# An antibody Fv against an HMA domain from Bacillota

The target was an HMA (heavy-metal-associated) domain-containing protein from Bacillota, and the sequence used may be just one domain of it.

Target sequence: MCECCTPKEHLGHLHVSGVSEADLEKLNEVVSSLPGVFRATLADHGESEAVVLFDKRVVSPERIREALAGKGYKVS

The binder was an antibody Fv, made of heavy-chain and light-chain variable domains.

Starting design: VH: QVQLQQSAAELARPGASVKMSCKASGYTFTSYLMHWIKQRPGQGLEWIGYINTKTGYTEYNQKFRDKTTLTADKSSSTAYMQLSSLTSEDSAVYYCARDNNEILLLDYWGQGTLVTVSA VL: QAVVTQESALTTSPGETVTLTCRSSTGAVGGGMLANWVQEKPDHLFTGLIGGDDTRAPGVPARFSGSLIGDKAALTITGAQTEDEAIYFCALVIPGGMVFGGGTKLTVL

In silico complex, binder last:
């Protein structure tokens, strides 16, 4: 039928490695400057990993990766 | 089998403080944010704020920032909310709710704690 | 501060399809905010149904679906059941917080 069949979910998840508990507030400061980002929070246990939650309709994961890489974060 | 068990109703006088609890079971407490929500009788819901149960980091609705303090005790899997300088406007049912960050949804809620402020 | 508006009440019948809507005073839902839907049953039994505009929480029946219709968020119940009689709140997730609507009382007769 049509390529207009858009993705069925609007919420994006972007994982950030090497984020300690102490770093979470700073990470939120970095990502809060990007339109379309809701927050960063800890991912599931065990890896010192955060997840950035964002509106896929407003900001691309590449823009978020670029902002974070510029601040020295490792982003998958 | 996720369960959030909230503490008993509180009766308080104006100017006092109350501290209520929300004990979590059936999941890993530190893996989810805990939100708090106010419901006044016959009215809708107001978002108060959340706490990161692992780190203690908090975000507050600005309306409640000077009214509320959110804390968490990892060892007992319990979140707390303290309301200070109580007035009649604070009479409400207060809920804790777990944040499912995969979909940004308050998926499980406690049964509520009624606070009544009476002169 | 955003005001989130929902129908105050709707009535439907078992087997019918009903759609509840959620509108923000600050603009179109979808442009930097995500809709969530929460069900309240008597007495104060709250359950999250839909997050991220359109994603059912685990265990939520397939008859519940979320979508955007124009500038509004929508919750559709396809084939309503008597047990769906409840109050439905939308919540709009915004950066750093959320705002609840006033709730829609759904009656299933």
């Amino acid at each position: 039928m049509c390529e207009c069949c858009t993705p069925k979910e609007h919420l994006g998840h972007l994982h950030v490695s090497g984020v300690s508990e102490a770093d979470l507030e700073k990470l939120n400061e970095v990502v809060s400057s990007l339109p379309g980002v809701f927050r960063a929070t800890l991912a599931d246990h065990g890896e010192s990993e955060a997840v950035v939650l964002f509106d896929k309709r407003v900001v691309s994961p590449e823009r978020i990766r670029e902002a974070l890489a510029g601040k020295g974060y490792k982003v998958s | 089998q996720v369960q959030l068990q909230q503490s008993a109703a509180e009766l308080a006088r104006p100017g006092a403080s109350v501290k209520m609890s929300c004990k979590a079971s059936g999941y890993t407490f530190t893996s989810y944010l805990m939100h708090w929500i106010k419901q006044r009788p016959g009215q809708g819901l107001e978002w108060i704020g959340y706490i990161n149960t692992k780190t203690g980091y908090t975000e507050y609705n600005q309306k409640f920032r000077d009214k509320t303090t959110l804390t968490a005790d990892k060892s007992s899997s319990t979140a707390y909310m303290q309301l200070s300088s109580l007035t009649s406007e604070d009479s409400a049912v207060y809920y804790c709710a777990r944040d499912n960050n995969e979909i940004l949804l308050l998926d499980y809620w406690g049964q509520g704690t009624l606070v009544t402020v009476s002169a | 501060q955003a005001v989130v508006t929902q129908e105050s009440a709707l009535t439907t019948s078992p087997g019918e399809t009903v759609t509840l809507t959620c509108r923000s005073s600050t603009g179109a839902v979808g442009g930097g905010m995500l809709a969530n839907w929460v069900q309240e049953k008597p007495d104060h039994l709250f359950t999250g149904l839909i997050g991220g505009d359109d994603t059912r929480a685990p265990g939520v029946p397939a008859r519940f679906s979320g979508s955007l219709i124009g500038d509004k968020a929508a919750l559709t119940i396809t084939g309503a059941q008597t047990e769906d009689e409840a109050i439905y709140f939308c919540a709009l997730v915004i950066p750093g917080g959320m705002v609840f609507g006033g709730g829609t009382k759904l009656t299933v007769l």

Residues are numbered sequentially along each chain, without an antibody numbering scheme. Every structure and every statement about binding came from computation, and nothing was measured.

The starting site covered target strands bearing Leu11, Phe38, Arg39 and Leu53, a helix bearing Glu21 and Glu25, and loops bearing His10 and Arg57. Each step was compared with the parent sequence, meaning the best design up to that point.

## CDR-H2 at the target helix

Step 1 logged heavy-chain T55A. Predicted affinity for the target improved. Like the threonine, the alanine rested against target Glu21. Nearby, heavy-chain Asn52 gained contact with target Leu24 and a hydrogen bond to Thr41, while heavy-chain Lys54 lost its salt bridge to Glu21. The smaller side chain may have let the loop settle closer to the target. T55A entered the parent sequence.

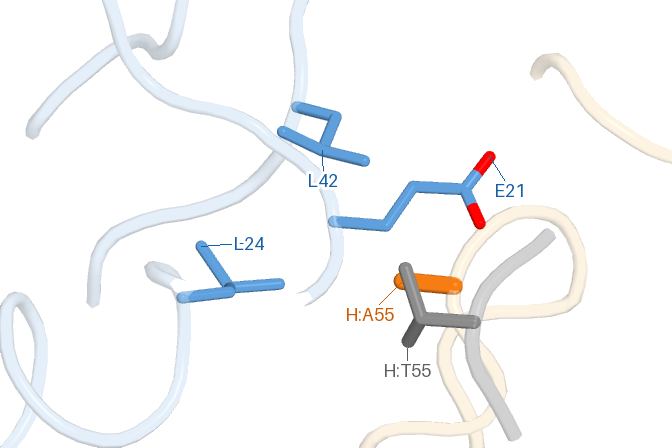
Heavy-chain T55A beside target Glu21, Leu24 and Leu42, with the old side chain in gray, the new one in orange and target residues in blue. Throughout, dashed lines are the polar contacts of just the one model drawn; some don't hold up in repeat predictions, and the text doesn't count them.

## CDR-L1 and the heavy-chain loops across the site

In step 2, the light-chain L34M variant was predicted to associate about as readily as the parent sequence. Leucine had lain against target Leu11 and Phe38, and the longer methionine also reached His10 and Asp55. However, hydrogen bonds were lost from the backbone of light-chain Gly32 and Met33 to target Asp55 and Arg57, and from light-chain Asp53 to His10. The wider contact and the polar losses may have cancelled, and the parent sequence was kept.

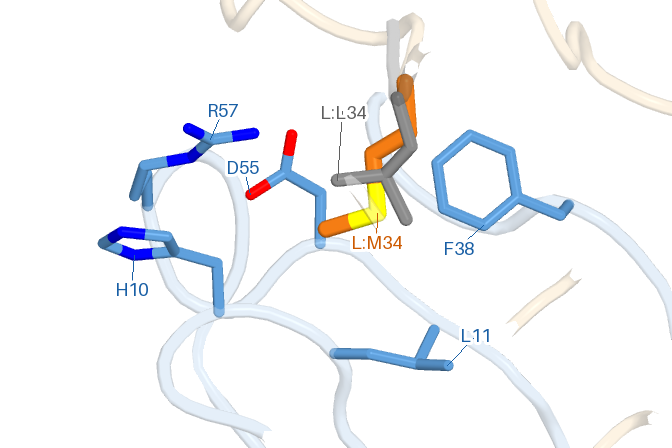
Light-chain L34M with target His10, Leu11, Phe38, Asp55 and Arg57.

For step 3, our model estimated that heavy-chain A55L and D99E, together with light-chain V29L, diminished binding. Heavy-chain Leu55 touched target Leu24 as well as Glu21, but heavy-chain Asn52 lost its hold on Leu24 and Thr41, and heavy-chain Tyr57 left Asn28. Heavy-chain Glu99 preserved the salt bridge to target Arg39, while light-chain position 29 lost its marginal contact with Arg57. Crowding by the leucine at 55 was plausible, though no replacement was tested alone. None was retained.

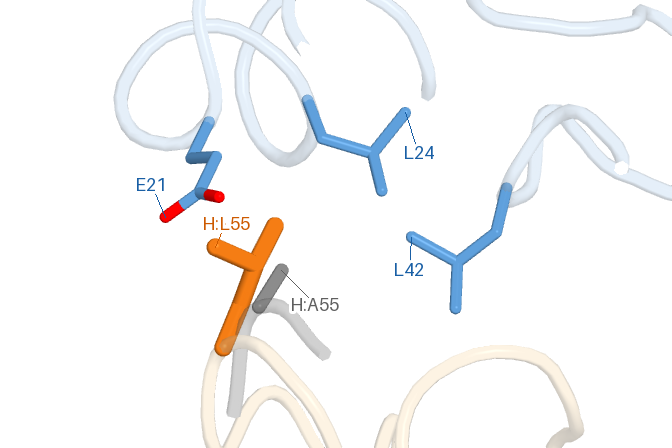
Heavy-chain A55L with target Glu21, Leu24 and Leu42.

Step 4 logged heavy-chain E102R. Predicted affinity was essentially maintained. The glutamate's salt bridge to target Lys8 gave way to a hydrogen bond from the arginine's backbone to His13. Since even a charge reversal made little difference, that salt bridge probably contributed little. The parent sequence stayed unchanged.

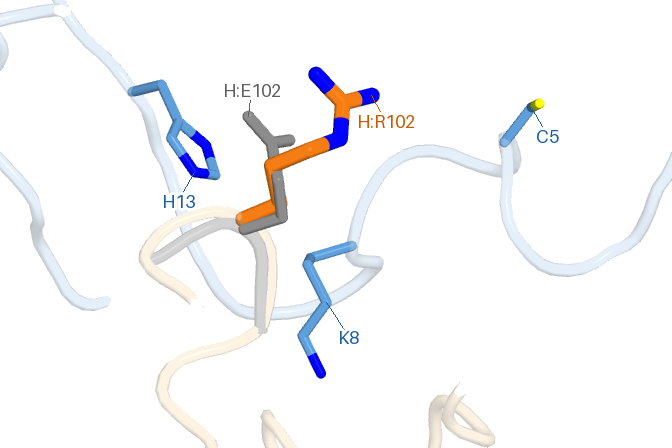
Heavy-chain E102R with target Cys5, Lys8 and His13.

The light-chain L34I variant of step 5 was expected to associate about as readily as the parent sequence. Isoleucine kept the contact with target Phe38 and traded Leu11 for His10. With leucine, methionine and isoleucine all comparable, this position seemed to accept hydrophobic side chains of differing shape. Leucine remained.

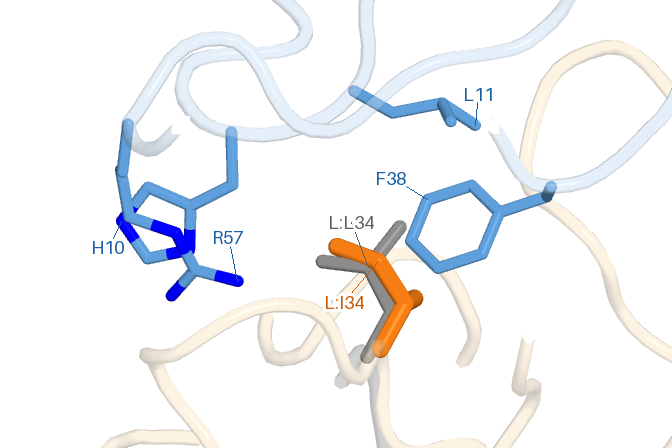
Light-chain L34I with target His10, Leu11, Phe38 and Arg57.

## Around target Leu42 and Arg57

In step 6, our model estimated that heavy-chain N52D and A55V, combined with light-chain M33Q, boosted binding. Heavy-chain Asn52 had engaged target Leu24 and Thr41, whereas aspartate lay against Leu42 and Ala43 and hydrogen-bonded to their backbone. A carboxylate is a good acceptor for exposed backbone NH groups, which may explain the fit.

Heavy-chain Val55 added target Leu42 to its Glu21 contact. Elsewhere in the heavy chain, Leu33 met target Thr41, Lys54 met Ala43, and Asn101 formed a hydrogen bond to Thr41. Light-chain Gln33 lost the backbone hydrogen bond that methionine had made to target Arg57, and only grazed Phe38, Asp55 and Arg57. The gain could not be assigned to one replacement, and all three were carried forward.

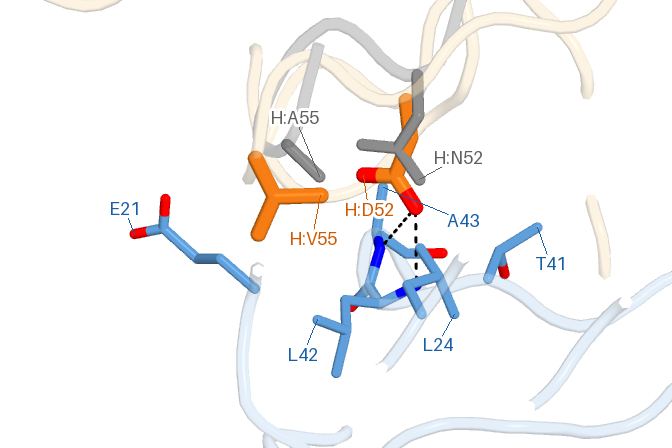
Heavy-chain N52D and A55V with target Glu21, Leu24, Thr41, Leu42 and Ala43.

Step 7 logged light-chain G30S. Predicted affinity worsened. The glycine backbone had hydrogen-bonded to target Arg57, but serine merely brushed Asp55 and Arg57, and heavy-chain Asn101 lost contact with target Leu53. Glycine allows backbone angles that other residues disfavor, and the loop may have relied on that freedom. The replacement was dropped.

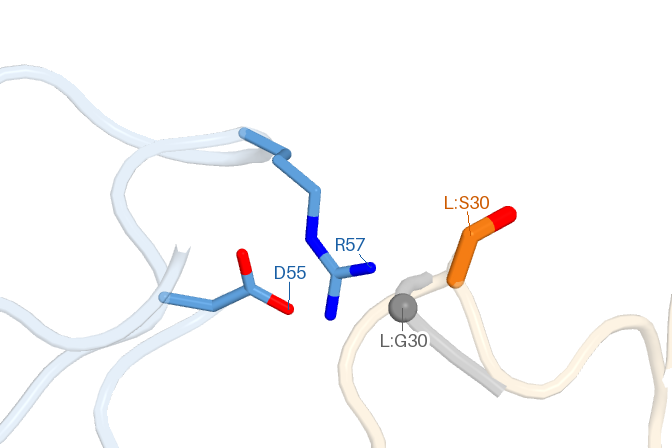
Light-chain G30S with target Asp55 and Arg57.

In step 8, the heavy-chain Y57E variant was predicted to associate less readily than the parent sequence. The tyrosine had spanned Leu24, Glu25 and Asn28 on the target helix, while glutamate touched only Glu25. Heavy-chain Val55 picked up target Leu24, but heavy-chain Asp52 lost its backbone bonds to Leu42 and Ala43. Removing a broad ring and putting a negative charge beside an acidic helix probably both hurt. Tyrosine was kept.

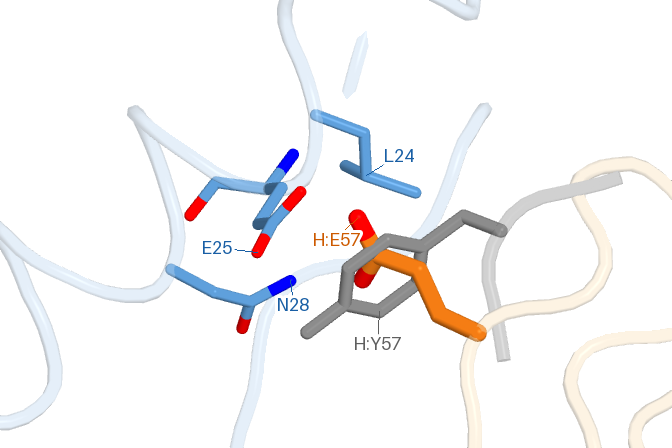
Heavy-chain Y57E with target Leu24, Glu25 and Asn28.

For step 9, our model estimated that heavy-chain Y32M and D52S, with light-chain I94L, greatly diminished binding. Heavy-chain Tyr32 had touched and hydrogen-bonded to target His45, and heavy-chain Asp52 had held the Leu42–Ala43 backbone. Neither successor made any lasting contact. Heavy-chain Asn101 also lost its bonds to target Thr41 and Ala43, although heavy-chain Lys54 exchanged its packing against Ala43 for a hydrogen bond to that backbone. Light-chain position 94 stayed at the fringe of target Phe38. The heavy-chain losses seemed the likelier cause, but their shares were unresolved. The set was discarded.

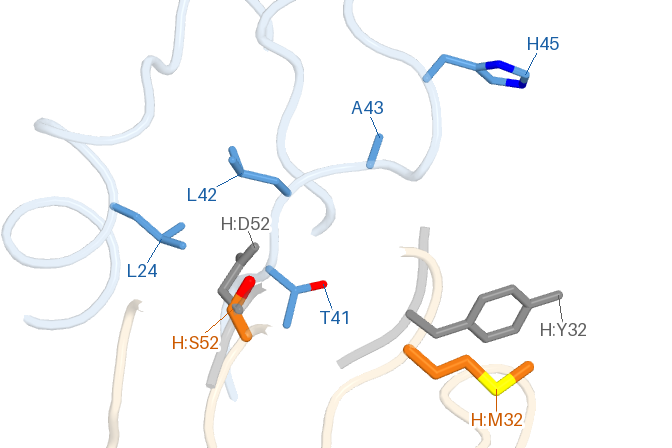
Heavy-chain D52S and Y32M with target Leu24, Thr41, Leu42, Ala43 and His45.

## The strand face and its bordering loops

Step 10 logged heavy-chain D99E and E102S with light-chain D53W. Predicted affinity worsened sharply. Light-chain Asp53 had made a hydrogen bond to target His10 and a salt bridge to Arg57. Tryptophan supplied neither, spreading instead over His10, Leu11, Phe38 and Asp55. Heavy-chain Glu99 kept target Arg39 and added a hydrogen bond to Thr41, while heavy-chain position 102 swapped contact with His45 for a backbone bond to His13.

The whole binder also shifted. Heavy-chain Leu33 moved from target Arg39 and Thr41 to Leu42, and the hydrogen bond to the Leu42 backbone passed from heavy-chain Asp52 to Asn101. A bulky ring at a charged site may have driven this, though it was not tested alone. The parent sequence stood.

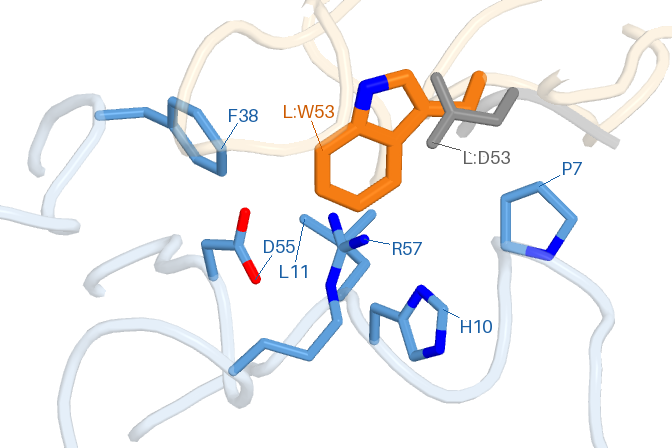
Light-chain D53W with target Pro7, His10, Leu11, Phe38, Asp55 and Arg57.

The light-chain V93D variant of step 11 was expected to associate less readily than the parent sequence. Aspartate kept valine's contact with target Phe38 and added a salt bridge to Arg39, and heavy-chain Asp52 gained a bond to Thr41. However, heavy-chain Leu33 left target Arg39, and heavy-chain Asn101 lost its hydrogen bonds to Arg39 and Thr41. The new charge may have disturbed an arginine that already had partners, while being costly to bury beside a phenyl ring. Valine stayed.

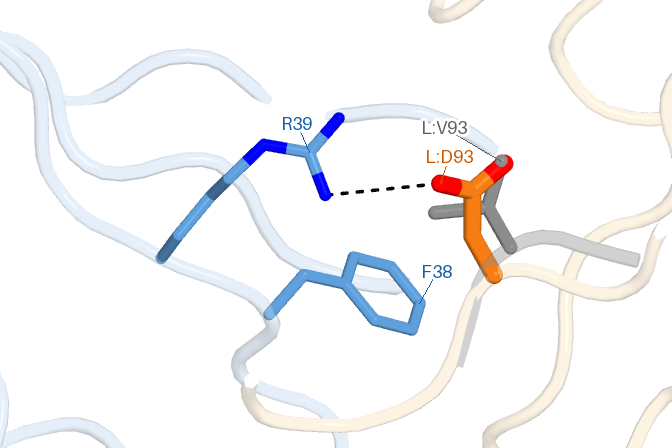
Light-chain V93D with target Phe38 and Arg39.

In step 12, our model estimated that heavy-chain D52A, with light-chain Q33F and I94W, strongly diminished binding. Heavy-chain Ala52 kept none of the aspartate's contacts with target Leu42 and Ala43. Heavy-chain Lys54 lost those residues too, and heavy-chain Leu33 lost Thr41. Light-chain Phe33 restored a backbone bond to target Arg57, while light-chain Trp94, like isoleucine, hardly reached Phe38. New contacts from heavy-chain Ser31 to target Asp44 and from light-chain Pro95 to Phe38 evidently did not compensate. As in step 9, suspicion fell on the missing aspartate, although other replacements again accompanied it. None was adopted.

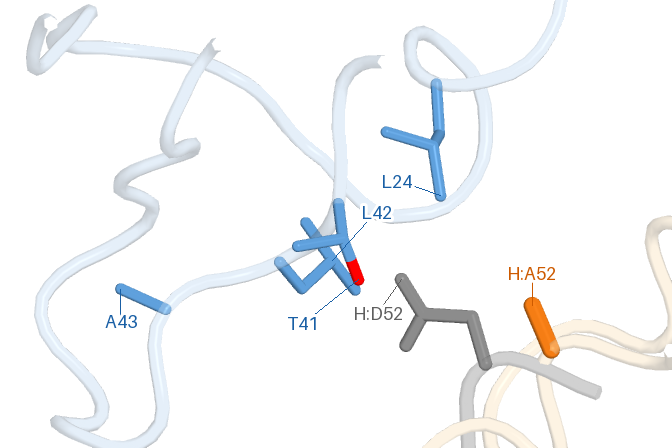
Heavy-chain D52A with target Leu24, Thr41, Leu42 and Ala43.

Step 13 logged heavy-chain L33Y. Predicted affinity fell steeply. Tyrosine touched target Arg39 and Thr41 just as leucine had, and heavy-chain Ser31 gained a hydrogen bond to Asp44. Yet heavy-chain Asp52 lost its bonds to the target's Leu42–Ala43 backbone. The larger ring probably wedged the neighboring loop away from its partners. Leucine was retained.

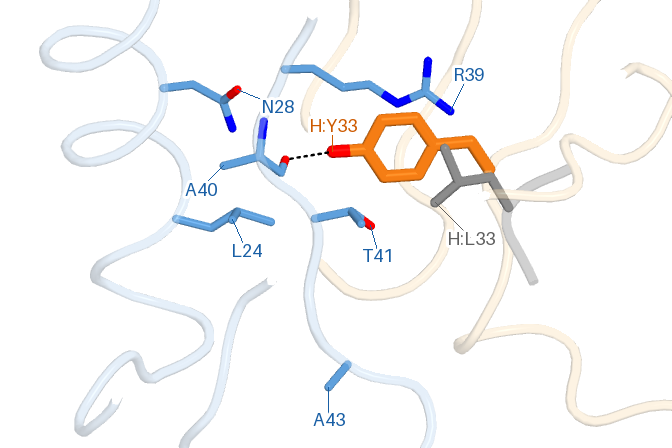
Heavy-chain L33Y with target Leu24, Asn28, Arg39, Ala40, Thr41 and Ala43.

## CDR-H3 and CDR-H2 on either side of the strands

In step 14, the heavy-chain I103V variant was predicted to associate about as readily as the parent sequence. Isoleucine had only skimmed target Leu11, and valine settled against Pro7. This position appeared peripheral enough to tolerate losing a carbon. The parent sequence was left as it was.

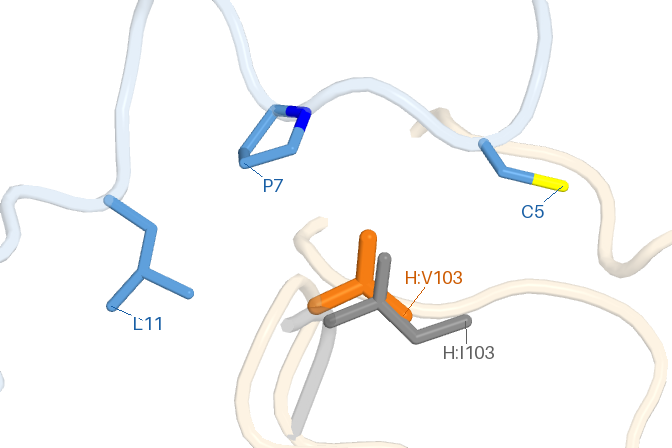
Heavy-chain I103V with target Cys5, Pro7 and Leu11.

For step 15, our model estimated that heavy-chain V55A boosted binding. Alanine kept valine's contacts with target Glu21 and Leu42 and added Leu24, while heavy-chain Lys74, in the framework, gained a salt bridge to Glu21. As in step 1, removing a branched side chain may have allowed a closer approach. This also suggested that the gain in step 6 had come from N52D, M33Q or both. V55A was carried forward.

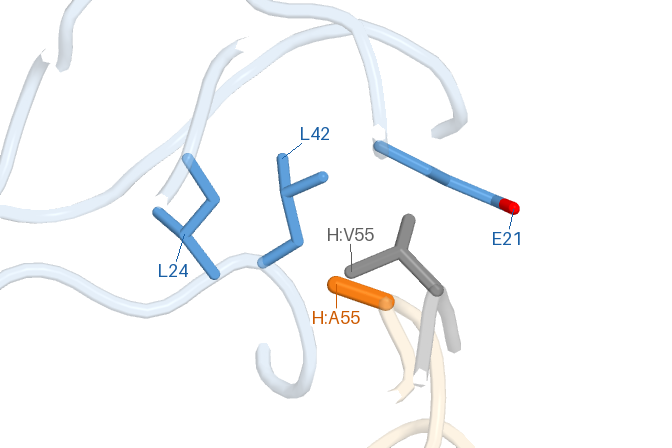
Heavy-chain V55A with target Glu21, Leu24 and Leu42.

## The assembled interface

The best design overall came from step 15 and differed from the start by heavy-chain N52D and T55A and light-chain M33Q. It was predicted to bind far better than the starting design, and its interface was modelled with confidence.

Final design: VH: QVQLQQSAAELARPGASVKMSCKASGYTFTSYLMHWIKQRPGQGLEWIGYIDTKAGYTEYNQKFRDKTTLTADKSSSTAYMQLSSLTSEDSAVYYCARDNNEILLLDYWGQGTLVTVSA VL: QAVVTQESALTTSPGETVTLTCRSSTGAVGGGQLANWVQEKPDHLFTGLIGGDDTRAPGVPARFSGSLIGDKAALTITGAQTEDEAIYFCALVIPGGMVFGGGTKLTVL

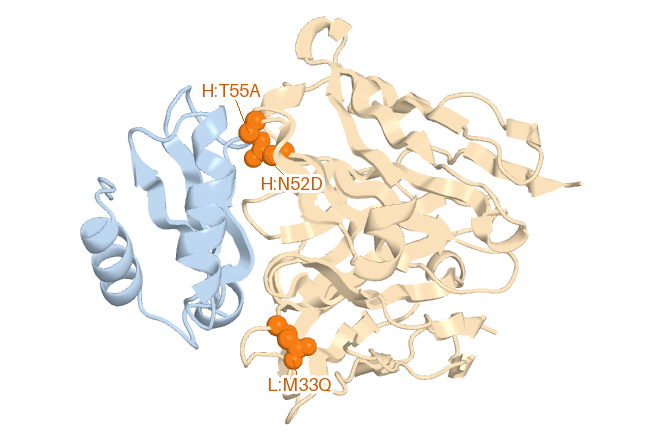
The whole final complex, with the target in pale blue, the binder in pale orange and the side chains that differ from the start as orange spheres.

## What the predictions favored against this target

At the target helix and the Leu42–Ala43 loop, the predictions favored a compact CDR-H2. Heavy-chain position 55 did best as alanine, and position 57 did better with tyrosine across the helix than with glutamate. Aspartate at heavy-chain 52 bonded to the target backbone, and every variant that lost those bonds fared worse, although the residue itself was never changed alone.

Target Arg39 and Thr41 were served by heavy-chain Leu33, Tyr50, Asp99 and Asn101, a mix of packing, one acidic side chain and a hydrogen-bonding amide. Target Leu11 and Phe38 were covered by aliphatic residues at heavy-chain 104 and light-chain 34, with light-chain Val93 also against Phe38. At target His10 and Arg57, the favored designs kept light-chain Asp53, along with glycine at light-chain 30.

Light-chain 34 and heavy-chain 102 and 103 tolerated the alternatives tried singly. The predictions argued against extra bulk at heavy-chain 33 or 55, an acid facing the target's acidic helix, and an added charge beside Phe38. New contacts generally did not pay when they displaced the hydrogen bonds around target Arg39 to Ala43.